Mutating a minibinder against 3-dehydroquinate dehydratase

An arginine on a helix of the target, 3-dehydroquinate dehydratase from a Marinimicrobia bacterium, sits in the middle of this site, with an aspartate two turns away and a strand running alongside. The binder is a helical protein of 63 residues. All structures and changes in binding described here come from computation, and none is measured.

Target sequence: MKILVLQGPNINLIGVQSAKVGERVTLDKINKGLRSHVHSINLAIQLRFLQTHKAEKAVSFIQRNRKKVQGIIFAPVSWGRYEYSILDALQLSNLPSVQVLLNENYGSLNESDSIYTSVCNATVTGHPFEAFNNAFDTLLKHIS

Starting binder: HNETPKESLMRRVREIILEEYRLASSAKIDELIAKAERYIEGMSEEEVEEAGNSPYNIIEAVD

Co-folded model of the target and the binder:
């Protein structure tokens, strides 16, 4: 089983936001934590990560992998306000999908304001260390 | 010994490859490590710094 993890603009600098609220969150720690969580459930599950600010890279990532993977965890960040090319790529992929929205310390996008909420199977909101783990658990319910 | 930025990035990428591809053949793992080494060696200082924020992207580039 292979799962895509797609992460949008500026989340790679989450450590800057984290420092402002007295925390030590980095994208590397988020990804290591998610990997550890997933492997604690099933050691055979592979994760494929992409973080980018270039929408065309995100579209290509979905397109080239859509027949090779079983689902996607998607943290759109600012893309949720405007990036319809990724919306189309997700819909065309037919992948089981969970959107991750970050809590108010790390994100500003509400579930109702994201263009992706209606096309993803579910949305998970929370702290970065927990939200990605919870998104994986939710995604499993949509993969049969 | 002080680890250069490229050495630090390569060490982190090697750790990711060994964990994610732990069930793959040793030939596949060695191939990915070699590709990652060549990819990182060709980077500018700016590219290395940026990649250090998202080291998993190196795996995506070479696999």
């Amino acid at each position: 089983m292979k799962i895509l993890v797609l992460q949008g603009p500026n989340i790679n600098l989450i450590g800057v936001q984290s420092a402002k609220v007295g925390e030590r969150v980095t994208l590397d720690k988020i990804n290591k934590g998610l990997r550890s969580h997933v492997h604690s459930i099933n050691l055979a599950i592979q994760l494929r990560f992409l973080q980018t600010h270039k929408a065309e890279k995100a579209v290509s990532f979905i397109q080239r992998n859509r027949k090779k993977v079983q689902g996607i965890i998607f943290a759109p960040v600012s893309w949720g306000r405007y990036e319809y090319s990724i919306l189309d790529a997700l819909q065309l992929s037919n992948l089981p999908s969970v959107q991750v929205l970050l809590n108010e310390n790390y994100g500003s996008l509400n579930e109702s304001d994201s263009i992706y909420t209606s096309v993803c199977n579910a949305t998970v909101t929370g702290h970065p260390f927990e939200a990605f783990n919870n998104a994986f658990d939710t995604l499993l319910k949509h993969i049969s | 010994h002080n680890e250069t930025p490229k050495e630090s990035l390569m060490r982190r990428v090697r750790e990711i490859i060994l964990e994610e591809y732990r069930l793959a053949s040793s030939a596949k793992i060695d191939e990915l490590i070699a590709k990652a080494e060549r990819y990182i060696e060709g980077m500018s200082e700016e590219e290395v710094e940026e990649a250090g924020n998202s080291p998993y992207n190196i795996i995506e580039a070479v696999d």

That arginine is R35. The binder's first helix meets the target's helix, with R12 against target D28 and E19 and E20 near target R35 and H39. Binder R22 and L23 follow in a loop, touching target L43 and A44. The binder's fourth helix reaches the target's strand around F49 and Q51, while binder E60 and D63 pair with target R48. Each mutant is made from the working design, the best so far, and compared with it.

We begin with Y56D, in the binder's fourth helix, where the tyrosine packs against target N31 and F49 and hydrogen bonds to R35. With this mutation, affinity will probably rise a great deal. The aspartate forms a salt bridge with R35, hydrogen bonds to N31 and still touches F49. Pairing with the arginine seems to outweigh having the like charge of target D28 nearby. Y56D becomes the working design.

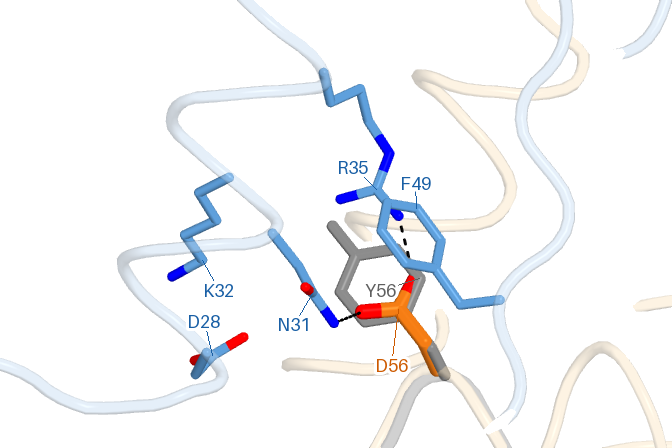
Y56D, with the old side chain in gray, the new one in orange, and target D28, N31, K32, R35 and F49 in blue. In every panel, a dashed line is a polar contact in that particular model; only those that persist from model to model count as bonds in the text.

D56R reverses the charge of that aspartate, the partner of target R35 and N31. The predicted effect on binding is strongly unfavorable. The binder has no reliable placement on the target, so new contacts cannot be read, but an arginine facing R35 would presumably be repelled. D56 stays.

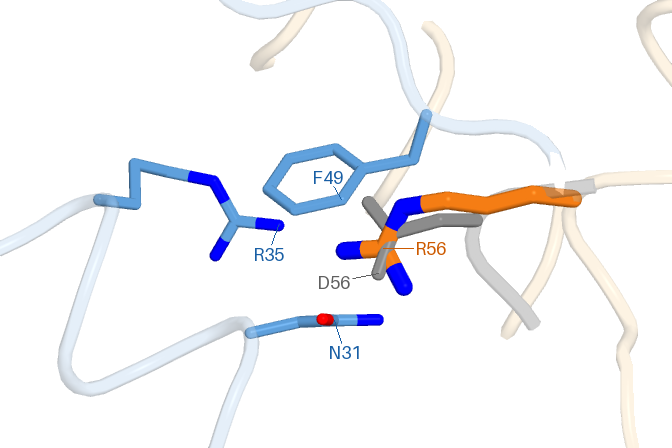
D56R beside target N31, R35 and F49.

N57D alters the next binder residue, an asparagine that lies against target Q51 and hydrogen bonds to its backbone. Predicted affinity falls sharply. The aspartate keeps a backbone hydrogen bond but packs against target L50 instead. A charge may be costly beside that leucine, and aspartate lacks the amide's ability to donate hydrogen bonds. N57 is retained.

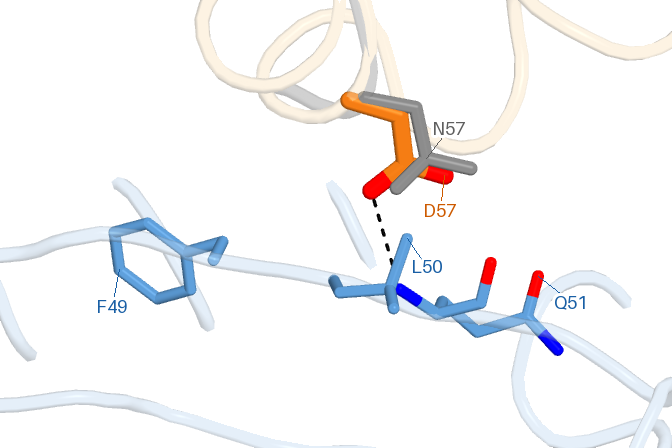
N57D with target F49, L50 and Q51.

E19H is in the binder's first helix, where the glutamate rests against target R35 and H39. This mutant is expected to bind less strongly than the working design. Histidine touches R35 but not H39, and gives up a negative charge that probably suits the arginine. It is set aside.

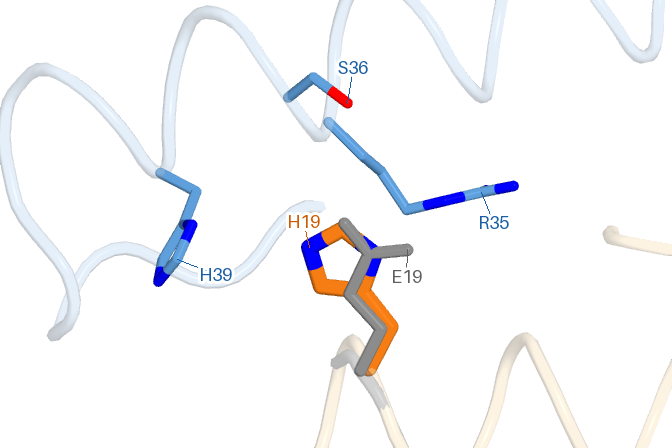
E19H near target R35, S36 and H39.

E19D shortens the same glutamate, which spans target R35 and H39. The outlook for binding is likely neutral. Aspartate also loses H39 while touching R35, so the histidine mutant's deficit probably has more to do with charge than with reach. The working design keeps E19.

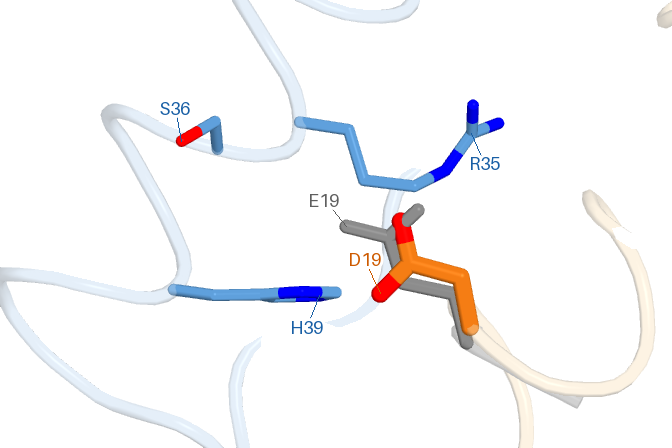
E19D near target R35, S36 and H39.

D56Q/N57P replaces both the binder's aspartate at target R35 and its asparagine at Q51. With the pair, affinity will probably drop steeply. No dependable model of the complex emerges. Glutamine cannot make the salt bridge, and proline has no side-chain hydrogen bonding and may strain the helix, but their effects cannot be separated. Neither is kept.

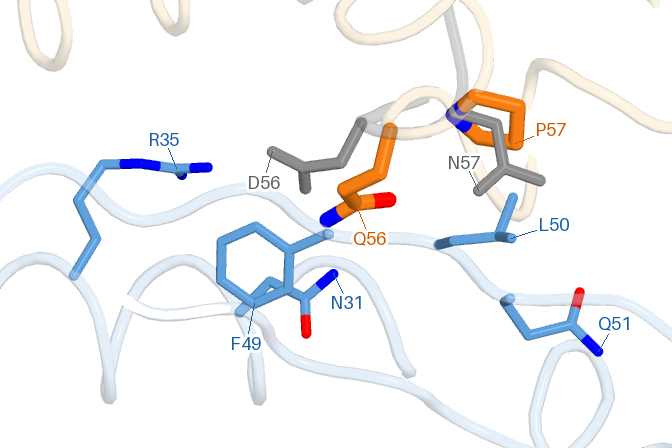
D56Q/N57P laid onto the earlier design's pose, with target N31, R35, F49, L50 and Q51.

R22W is in the loop after the binder's first helix, where the arginine now packs against target L43. The computed verdict on binding is unfavorable. Tryptophan also packs there and hydrogen bonds to the L43 backbone, while binder E19 loses touch with target H39. The bulky ring may unsettle its neighbors, though the contacts give no clear explanation. R22 stays.

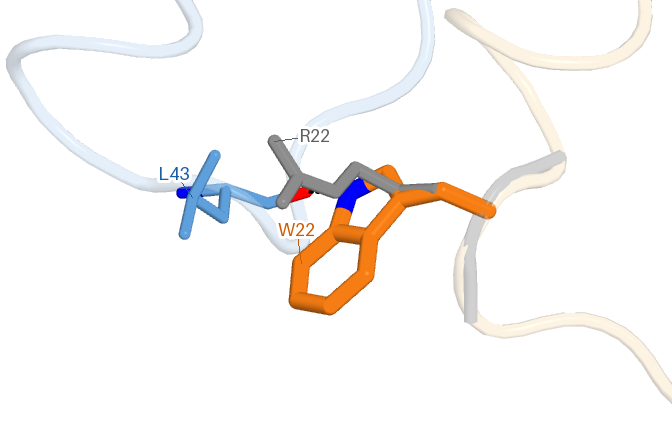
R22W against target L43.

E20D shortens a binder glutamate that forms a salt bridge with target R35, packs against Q46 and L47, and hydrogen bonds to the L47 backbone. Predicted affinity hardly moves. Aspartate keeps only the salt bridge, which suggests that the charge pair matters more than the contacts with the strand. The working design is unchanged.

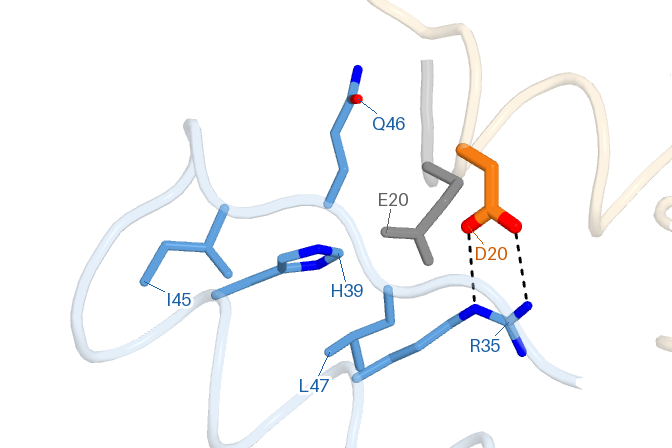
E20D with target R35, H39, I45, Q46 and L47.

E60T, in the binder's fourth helix, replaces a glutamate that pairs with target R48 and R64 and packs against R48 and F61. The mutant is expected to bind about as well as the working design. Threonine keeps the packing and hydrogen bonds to the backbone of target F49. Either that bond compensates or the salt bridges contribute little. E60 remains.

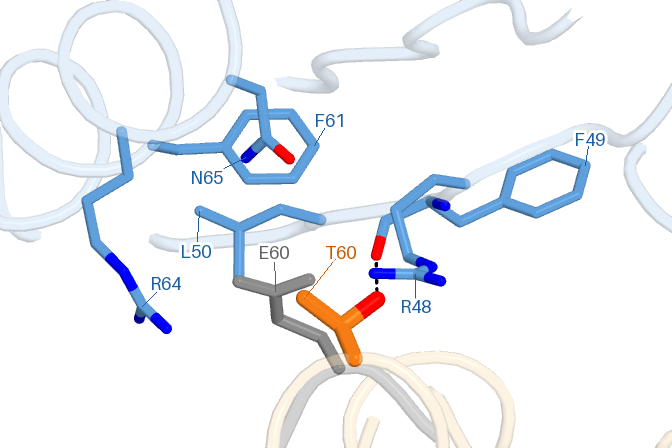
E60T among target R48, F49, L50, F61, R64 and N65.

Y39K changes a tyrosine in the binder's second helix that has no lasting contact with the target. The outlook for binding is likely positive. Lysine makes no lasting contact either, and binder Y21, E60 and D63 each lose an interaction with target R48. The contacts do not explain the gain, which may arise within the binder itself. The working design is now Y56D/Y39K.

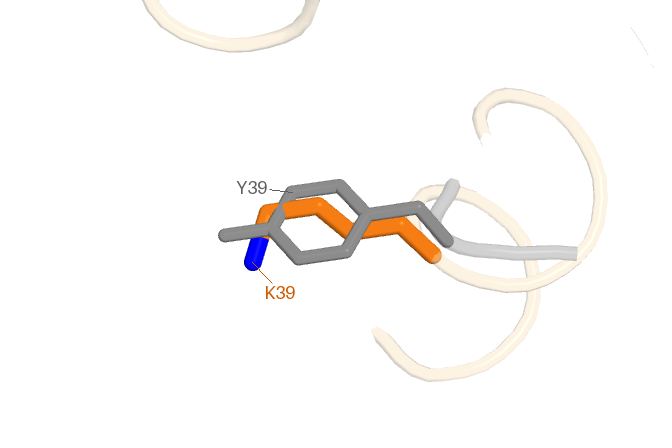
Y39K, with no target residue close enough to be drawn.

E19S/L23E changes the binder's glutamate against target R35 and H39 together with its leucine against A44. With both, affinity will probably be much lower. Serine only grazes R35 and H39, the new glutamate scarcely reaches A44 and Q46, and binder R22 loses contact with H39. Losing the acid fits the earlier results at 19, but trading a hydrophobic contact for a charge at 23 could also be responsible. The pair is dropped.

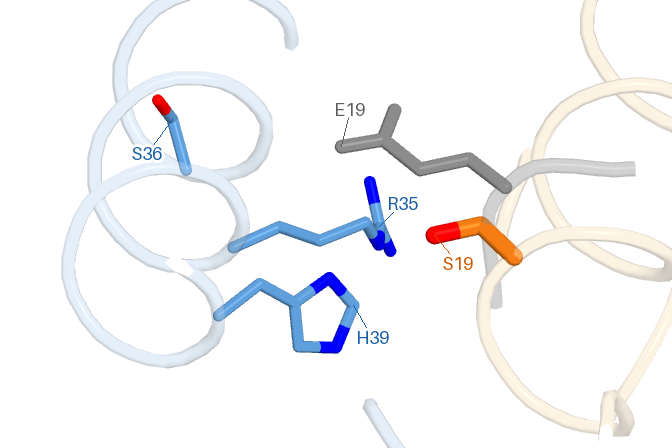
E19S, from the double mutant, near target R35, S36 and H39.

S54I replaces a serine, just before the binder's fourth helix, that only brushes target N12, L27 and Q51. The prediction for binding is strongly unfavorable. Isoleucine does pack against L27 and Q51, but contacts shift along the first helix, and binder R12 no longer packs against target D28. Serine often caps the start of a helix, so a bulky, branched replacement may disturb the local structure or how the binder sits. S54 stays.

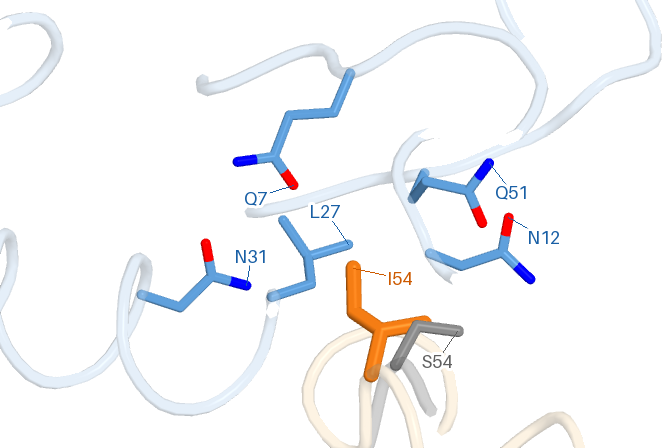
S54I with target Q7, N12, L27, N31 and Q51.

S26P/N53E combines a change in the binder's second helix, where the serine makes no persistent target contact, with one in its third, where the asparagine touches target N12. Predicted affinity goes far down. Glutamate keeps that contact and adds a hydrogen bond to N12, proline stays off the interface, and binder R12 again loses its packing against target D28. The contacts do not account for so large a loss, and neither mutation can be singled out. Both are discarded.

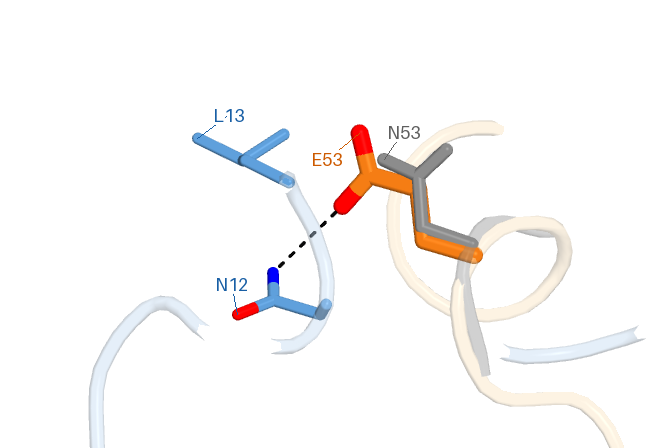
N53E, from the double mutant, beside target N12 and L13.

P5A removes a proline early in the binder's first helix that has no regular contact with the target. This mutant is expected to bind far more weakly than the working design. Alanine has no such contact either, so the interface offers no explanation. The proline may help define the start of the helix, and it is kept.

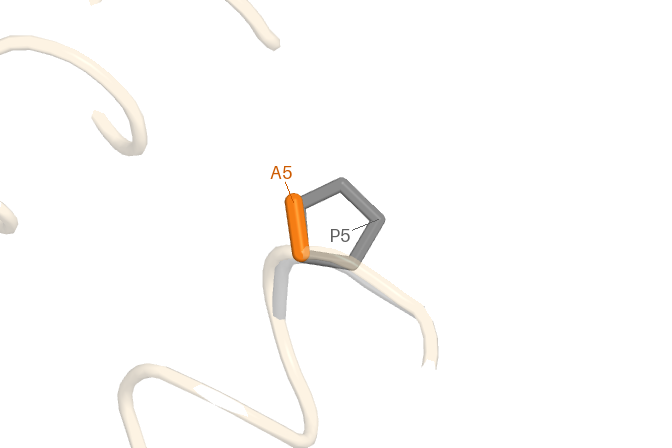
P5A, with no target residue within drawing range.

E19I returns to the binder's glutamate against target R35 and H39. The outlook for binding is likely negative. Isoleucine packs against R35 alone, and binder R12 loses its packing against target D28. As with histidine, touching the arginine seems a poor substitute for offering it a negative charge. E19 stays.

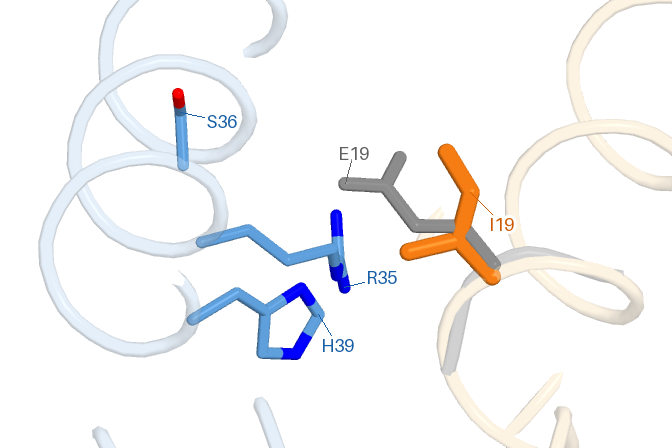
E19I near target R35, S36 and H39.

N57L replaces the binder's asparagine at the backbone of target Q51. With leucine here, affinity will probably fall a long way. The complex cannot be modelled with confidence. Leucine is similar in size but its side chain cannot hydrogen bond, so together with N57D this points to a need for the neutral amide. N57 is retained.

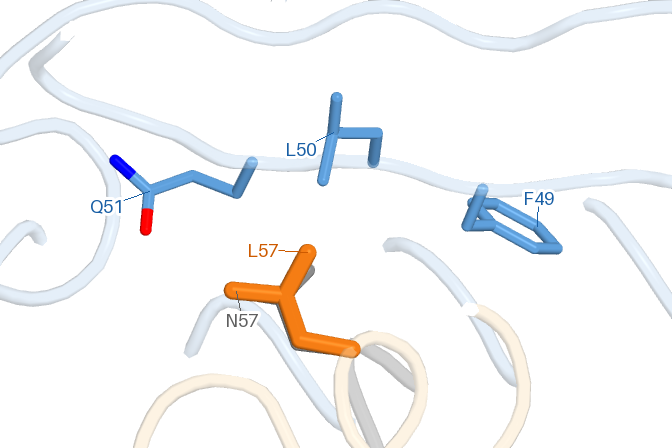
N57L laid onto the earlier design's pose, with target F49, L50 and Q51.

S8R/D63I changes a serine in the binder's first helix, with no sustained target contact, and the C-terminal aspartate, which forms a salt bridge with target R48. The predicted effect on binding is favorable. Isoleucine packs against R48, perhaps along the aliphatic part of its side chain, while the new arginine makes no sustained contact. Either mutation could supply the gain, and both enter the working design.

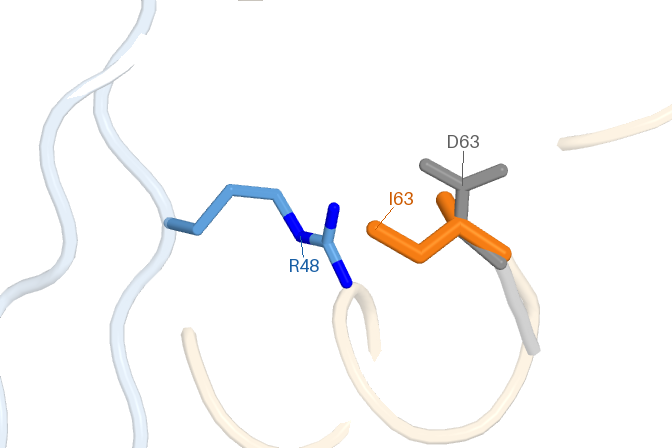
D63I, from the double mutant, against target R48.

The best design overall is therefore S8R/Y39K/Y56D/D63I, which has a confidently modelled interface and is predicted to bind far better than the starting binder.

Final binder: HNETPKERLMRRVREIILEEYRLASSAKIDELIAKAERKIEGMSEEEVEEAGNSPDNIIEAVI

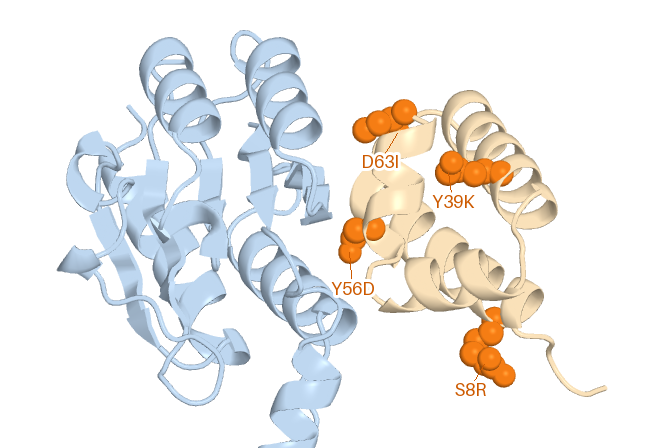
The final complex, with the target in pale blue, the binder in pale orange, and side chains that differ from the start as orange spheres.

Above all, the predictions favor acidic side chains around target R35: aspartate at binder position 56, and either glutamate or aspartate at 19 and 20. They also favor asparagine at 57 against the backbone of target Q51, a small serine at 54, and arginine over tryptophan at 22. Binder R12 at target D28 and L23 at A44 persist, though neither is tested alone. Salt bridges to target R48 look more dispensable, since threonine is tolerated at 60 and isoleucine at 63 belongs to an improved pair. Away from the interface, the predictions prefer proline at 5 and lysine at 39, for reasons the contacts leave open. They argue against a positive charge at 56, an uncharged residue at 19, an acid or a hydrophobe at 57, and added bulk at 54, even when it makes new contacts.